User: A phenylalanine sits in a short loop, flanked by acidic residues, at the site I want to bind on UPF0122 protein HMPREF0863_00769 from Bacillota.

The target is: MIEKTEEMNALLDFYETLLTEKQAEVMKLYYQEDFSLSEIAETLAISRSAVSDHMKRSSLILQEYEKKLHLVQNYETRIKIYDKIKAVGDAEICTLVEELEKLEN

The starting 86-residue minibinder is: MSMEELLDRLERLADYAAELGAEASPDDEEILEELEEILAEMEEIVEEIEEEMAEHPHSAMLKYRFKFLKYAYTRARGRVERLRAQ

Here is the predicted structure of the unmutated complex.
């Protein structure tokens, strides 16, 4: 449960803007705010089946983009490399890595 | 407490809050009070981690882990607020 939620939130961090506003809203209520499907349906004034459909379609879109672009995977690899370089680098090298880390924001 | 120890404790509290929250109803005052105590401790830990990160450079991997634990805190807080509002 938590691992699946973390995976989806990582996808949302990188790909949220590729969803429609309604799709992103549904996904954030569920994965970031712990709303149930019924609570989302009530809040957005749509049927529970419509909420489920939005979540299924949004999940597929996010997974398809990650399959093609690997933005989450590449970021997770980069931060491990940054930490390894900083563990052995002198002050000048660590400063350069910190500059790279600023680009990740 | 080290950054890793703070993150470990935050994670344990988040897991416990999620477990209690799954069983909670608006009428379960004792569970809601326990959840609120857990949330208060989680908030203190989040603030301590944020202060530490503002003062010192830290591992990129630890910052990433902290991001997801903050989501877990936000989820637990939101659930309790909604239960209390009912």
């Amino acid at each position: 449960m938590i691992e699946k939620t973390e995976e989806m939130n990582a996808l949302l961090d990188f790909y949220e803007t590729l969803l429609t506003e309604k799709q992103a809203e549904v996904m954030k209520l569920y994965y970031q705010e712990d709303f149930s499907l019924s609570e989302i349906a009530e809040t957005l004034a749509i049927s529970r089946s419509a909420v489920s459909d939005h979540m299924k379609r949004s999940s597929l879109i996010l997974q398809e983009y990650e399959k093609k672009l690997h933005l989450v995977q590449n970021y997770e690899t980069r931060i491990k490399i940054y930490d390894k370089i900083k563990a052995v680098g002198d002050a000048e090298i660590c400063t350069l890595v910190e500059e790279l880390e600023k680009l990740e924001n | 407490m080290s950054m890793e120890e703070l993150l470990d404790r935050l994670e344990r509290l988040a897991d416990y809050a999620a477990e209690l929250g799954a069983e909670a109803s608006p009428d379960d005052e004792e569970i809601l009070e326990e959840l609120e105590e857990i949330l208060a401790e989680m908030e203190e830990i989040v603030e301590e981690i944020e202060e530490e990160m503002a003062e010192h450079p830290h591992s990129a991997m630890l910052k990433y882990r902290f991001k997801f634990l903050k989501y877990a805190y936000t989820r637990a807080r939101g659930r309790v607020e909604r239960l209390r509002a009912q």

How do they meet?

Expert: The structures and binding outcomes here are all computed estimates, with nothing measured. That phenylalanine is target F35, and the binder reaches it with helix 3. Binder R75, R79 and R82 lie along the target stretch holding E33, D34, F35 and E39. Binder K67, F68 and Y71 face the target helix carrying N9, A10 and D13, while binder A60, M61 and Y64 gather around target I79.

User: What does P57Y+K63Q do?

Expert: It is expected to help, and becomes the baseline. Binder P57, in a loop, only grazes target E98, whereas the larger tyrosine lies against E98 and E101 and hydrogen-bonds to E101. On helix 3, Q63 gains a hydrogen bond to target N105 where the lysine has no steady partner. The backbone of binder A60 also bonds to target E101, while the bonds from binder S59, A60 and M61 to target D83 disappear. Neither change can be credited alone.

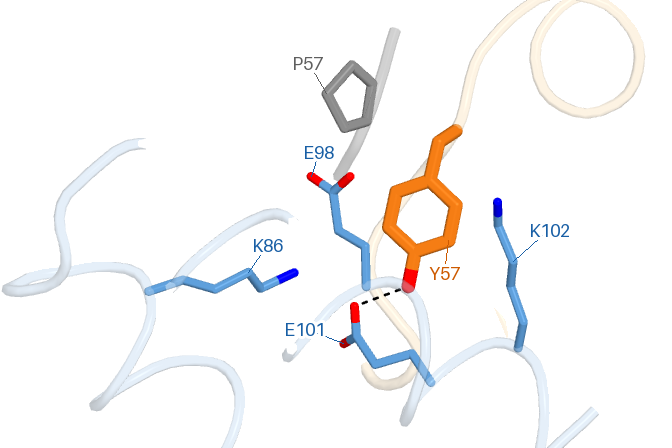
P57Y near target E98, E101 and K102, with the old side chain gray, the new one orange and target residues blue. Each close-up shows one of several predicted models, with close polar atoms joined by dashes; a bond that most other predictions lack is treated as absent in the text.

User: How about K67Y+F68L?

Expert: That is a large predicted loss. In the baseline, binder K67 forms a salt bridge with target D13, and F68 rests on target N9 and A10. The variant cannot be placed reliably. Losing the charge pair is a plausible cause, though both residues change together.

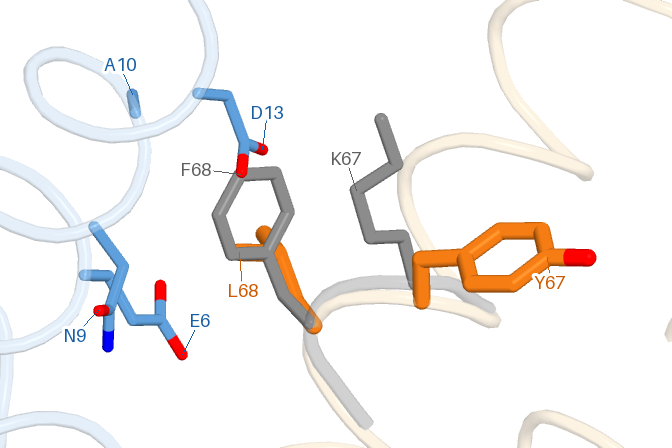
K67Y+F68L laid onto the baseline pose, with target E6, N9, A10 and D13.

User: And F68L+T74R?

Expert: This variant is predicted to bind more tightly, and both changes carry forward. Binder L68 touches target E6 and A10 instead of N9 and A10. Binder T74 hardly reaches target Q32 and E33, but the long, positive arginine hydrogen-bonds to Q32 and forms a salt bridge with E33. Binder R75 and R79 also gain interactions with target D34. The credit is shared, but tolerance of leucine here points to K67Y as the earlier problem.

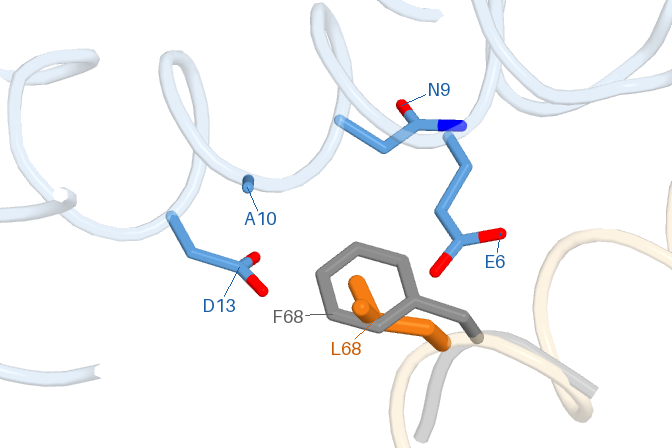
F68L beside target E6, N9, A10 and D13.

User: What happens with Y71Q+R82Y?

Expert: Predicted binding is far worse. Binder Y71 lies against target N9, D13 and Q32 and hydrogen-bonds to D13. Binder R82 bonds to the backbone of target E33 and D34, touches F35 and pairs with E39. With both replaced, no dependable arrangement emerges to show which matters more.

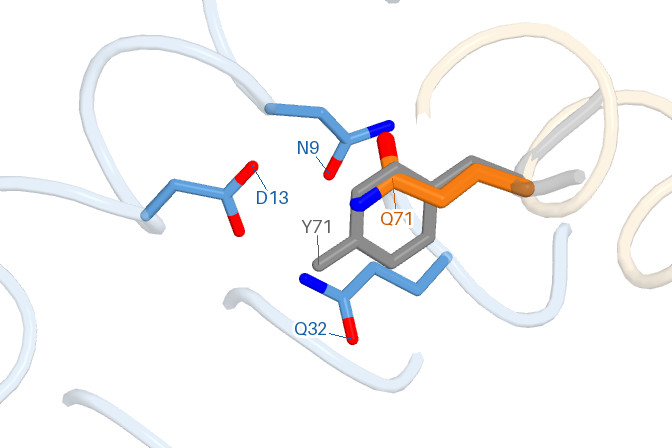
Y71Q overlaid on the baseline pose, with target N9, D13 and Q32.

User: What about A60K+Y71S?

Expert: It is expected to hurt badly. Binder K60 keeps the alanine's contacts with target I79 and E101 and adds target Y75 and E104. Binder S71, however, merely brushes target N9, giving up the ring's packing and its bond to D13. Binder R74 also loses its salt bridge to target E33. The missing ring seems the likelier cause, although it is not isolated.

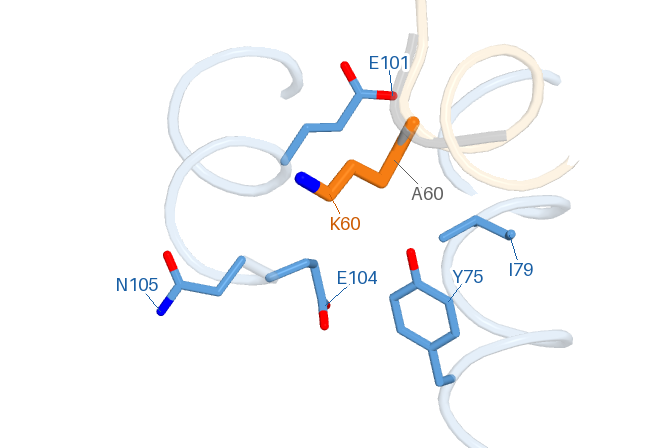
A60K among target Y75, I79, E101 and E104.

User: And R75M alone?

Expert: The variant is predicted to bind far more weakly. Binder R75 nestles against target T5 and Y31 through D34, donating hydrogen bonds to the Y30 and Y31 backbone and forming a salt bridge with D34. Methionine is long but offers neither the donors nor the charge, which may be why its placement is uncertain.

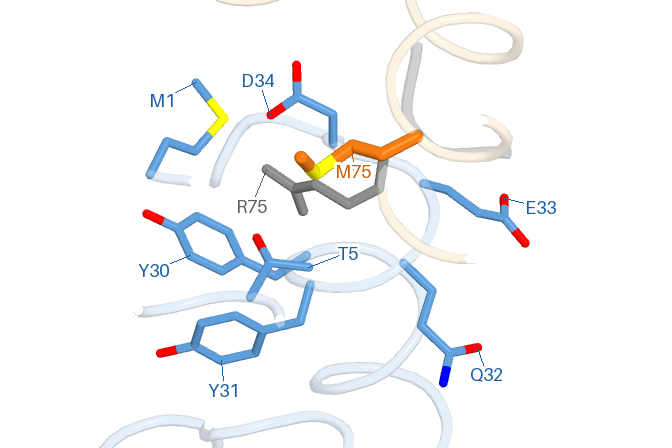
R75M with target T5 and Y30 through D34.

User: What does G78S do?

Expert: It brings a predicted gain and joins the baseline. Binder G78, on helix 3, scarcely meets target E33. Serine fits against that residue and hydrogen-bonds to both its backbone and its side chain, so a small hydroxyl group appears well suited to the gap.

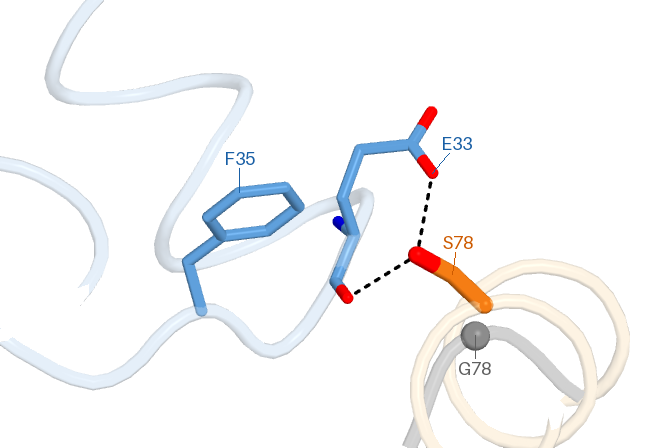
G78S beside target E33 and F35.

User: How does S59Y+L68S fare?

Expert: It is predicted to bind worse. In the binder's loop, Y59 settles against target K86, which serine only skims. On helix 3, S68 gives up the leucine's packing with target E6 and A10. That loss may outweigh the new contact, though the two effects cannot be separated.

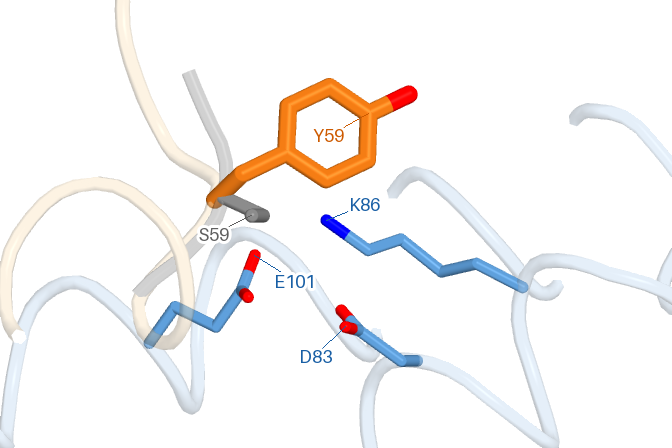
S59Y near target D83, K86 and E101.

User: And S78N?

Expert: This change is expected to hurt. Asparagine keeps the serine's hydrogen bonds to target E33 but loses its close packing, and binder R82 shifts its packing from target F35 to E39. Fit therefore seems to matter alongside hydrogen bonding.

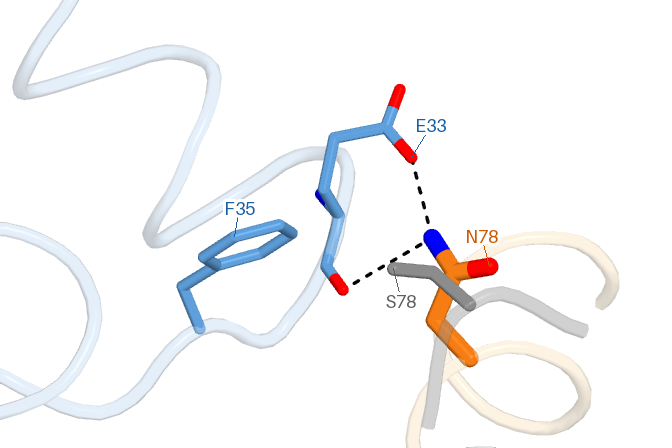
S78N beside target E33 and F35.

User: What about R75A+R82D?

Expert: The predicted loss is large, and the bound arrangement is uncertain. The variant removes the arginines that pair with target D34 and E39. Alanine probably leaves a gap, while aspartate would bring negative charge to an already acidic surface.

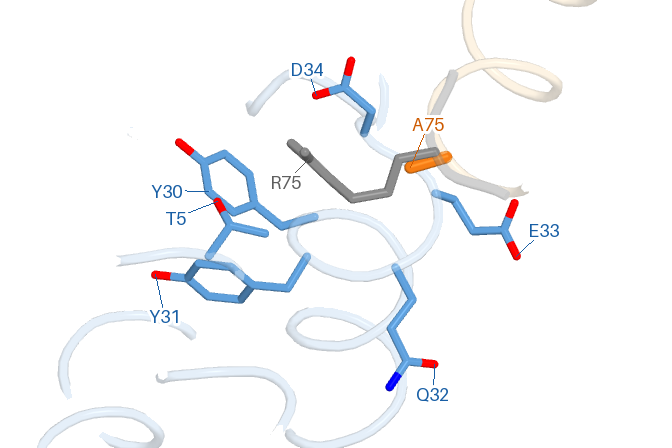
R75A laid onto the baseline pose, with target T5 and Y30 through D34.

User: What is the prediction for S78Y?

Expert: It is predicted to bind much more weakly. Tyrosine still touches target E33 but makes none of the serine's hydrogen bonds, and binder R74 loses its packing against E33. The ring probably carries the hydroxyl too far out.

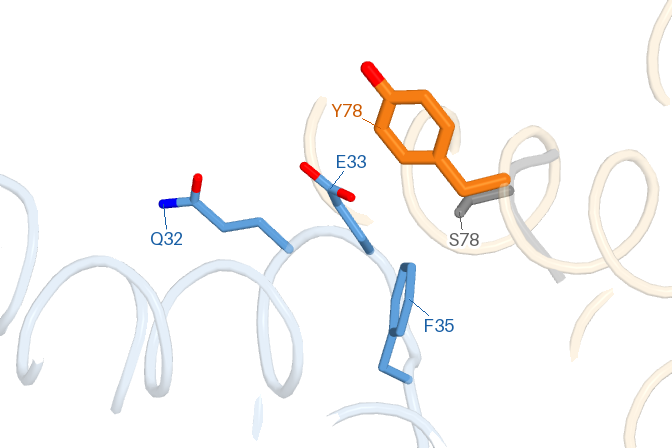
S78Y with target Q32, E33 and F35.

User: And R82Y by itself?

Expert: That is expected to hurt greatly. Tyrosine leans on target E39 without the arginine's salt bridge, its backbone bonds to target E33 and D34, or its contact with F35. Binder R75 also loses its salt bridge to target D34. So this change is costly even with binder Y71 intact, presumably because a neutral ring cannot replace a charged group with several donors.

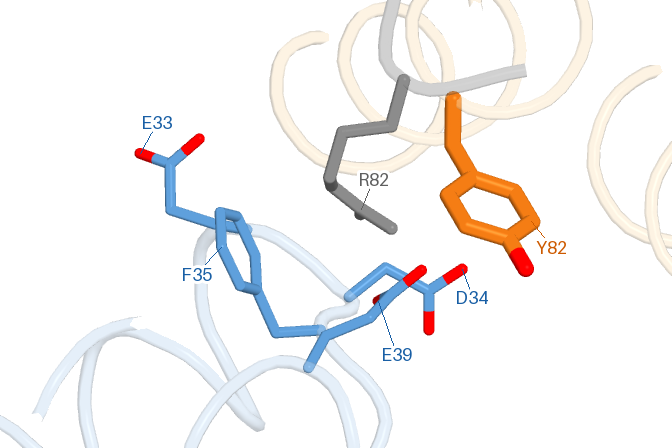
R82Y among target E33, D34, F35 and E39.

User: How about A18L+R75Q?

Expert: It comes out as a predicted loss. On helix 1, binder L18 contacts target M1, whereas alanine just grazes I2. Binder Q75 keeps much of the arginine's packing and hydrogen-bonds to target T5 and the Y30 and Y31 backbone, but has no salt bridge to D34. Binder E11 also comes close to the like-charged target E6. Either electrostatic effect could contribute.

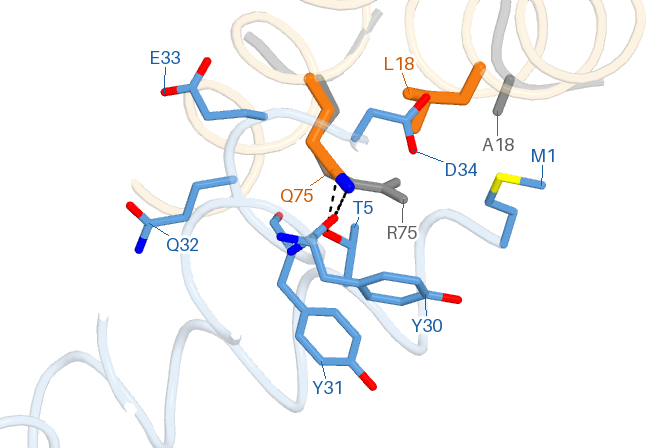
A18L+R75Q with target M1, T5 and Y30 through D34.

User: What does R75Y do?

Expert: Much weaker binding is predicted, with no trustworthy placement. A rigid, neutral ring probably cannot reproduce the arginine's reach to both the target Y31 backbone and the charge of D34.

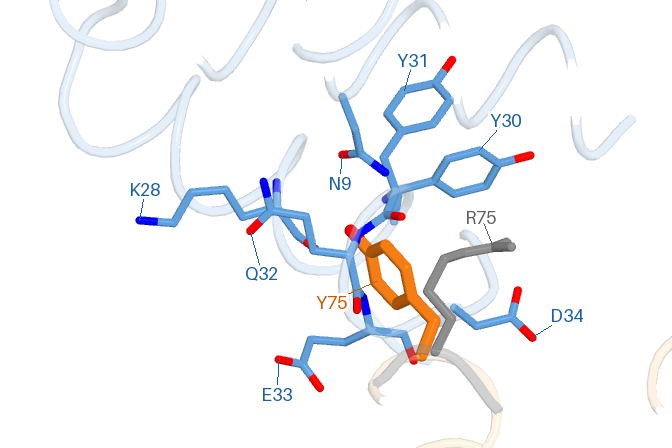
R75Y overlaid on the baseline pose, with target N9, K28 and Y30 through D34.

User: And Y64K+R75N?

Expert: This pair is predicted to bind far worse. Binder Y64 lies across target Y75, E76 and I79 and hydrogen-bonds to E76. Lysine lacks that flat surface, and asparagine lacks the length and charge of binder R75. The variant's contacts are unresolved, so the loss cannot be assigned to either change.

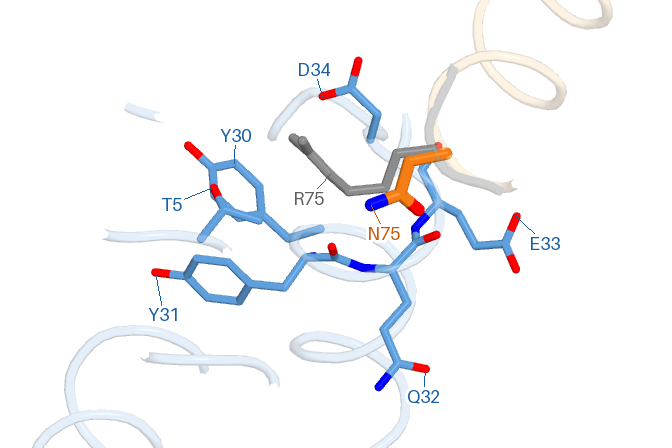
R75N laid onto the baseline pose, with target T5 and Y30 through D34.

User: What about A14W?

Expert: It gives a large predicted loss. On helix 1, tryptophan rests against target I2, which alanine hardly reaches, while binder L68 loses contact with target E6. These small shifts do not explain the size of the loss.

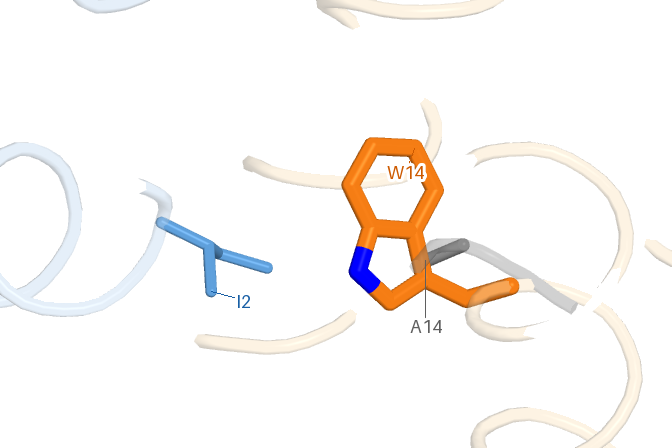
A14W beside target I2.

User: How does R75H+S78V fare?

Expert: It is expected to hurt severely, and no reliable complex emerges. Histidine is shorter than arginine and mostly neutral, so it is probably a poor partner for target D34. Valine lacks the hydroxyl that serine offers target E33.

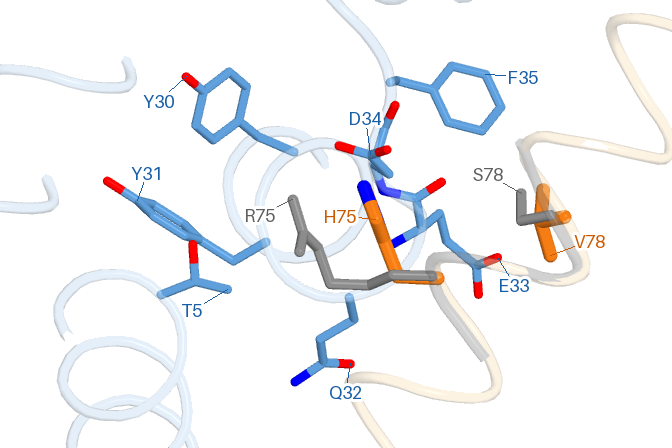
R75H+S78V overlaid on the baseline pose, with target T5 and Y30 through F35.

User: And R75S?

Expert: This variant is predicted to bind far more weakly, and its position on the target is unclear. Serine can hydrogen-bond, but is likely too short to fill the arginine's place between target T5 and D34, and it carries no charge.

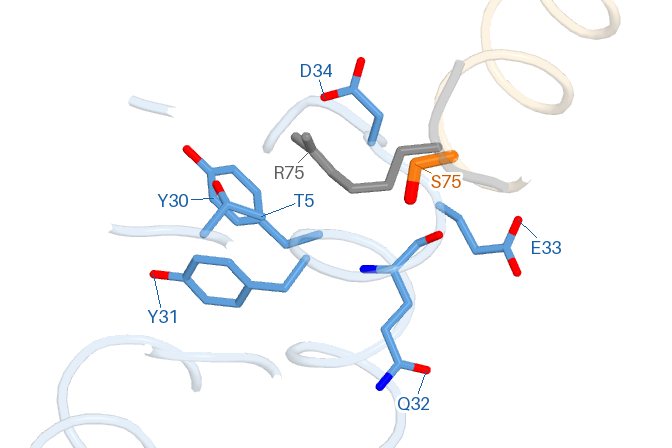
R75S laid onto the baseline pose, with target T5 and Y30 through D34.

User: Which design comes out best, and what does this target want?

Expert: The best carries P57Y+K63Q+F68L+T74R+G78S. It is predicted to bind far better than the start, with a confidently modelled interface.

Its sequence is: MSMEELLDRLERLADYAAELGAEASPDDEEILEELEEILAEMEEIVEEIEEEMAEHYHSAMLQYRFKLLKYAYRRARSRVERLRAQ

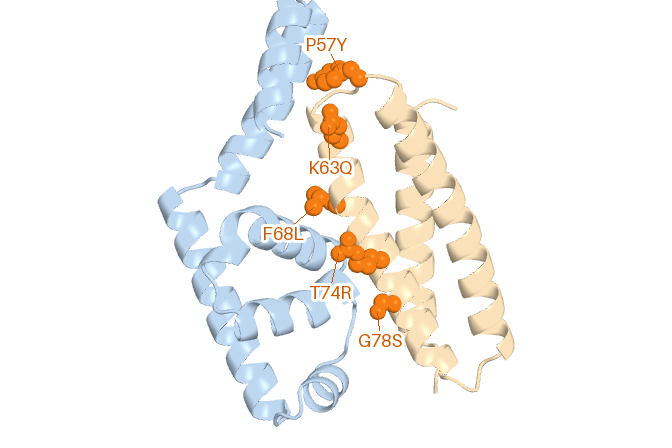
The final complex, with the target pale blue, the binder pale orange and side chains that differ from the start as orange spheres.

The predictions favor long, positive hydrogen-bond donors facing target E33, D34 and E39. Binder R75 and R82 are the clearest cases, each combining a salt bridge, backbone bonding and packing, and every variant that replaces either is a predicted loss. Binder R74 and R79 meet the same patch. Between them, position 78 does best with a small serine, ahead of glycine, asparagine or tyrosine.

Elsewhere the evidence comes largely from paired changes. It favors a positive binder K67 and an aromatic Y71 at target D13, a hydrophobic L68 at target A10, and tyrosines at binder 57 and 64 that both pack and hydrogen-bond to target glutamates. Binder A60 and M61 cover target I79, while Q63 shows no steady contact in the final model.

The predictions argue against removing positive charge opposite the acidic loop, shrinking binder 68 or 71, or adding a bulky ring at binder 14 or 78. An added contact is not in itself a sign of tighter predicted binding.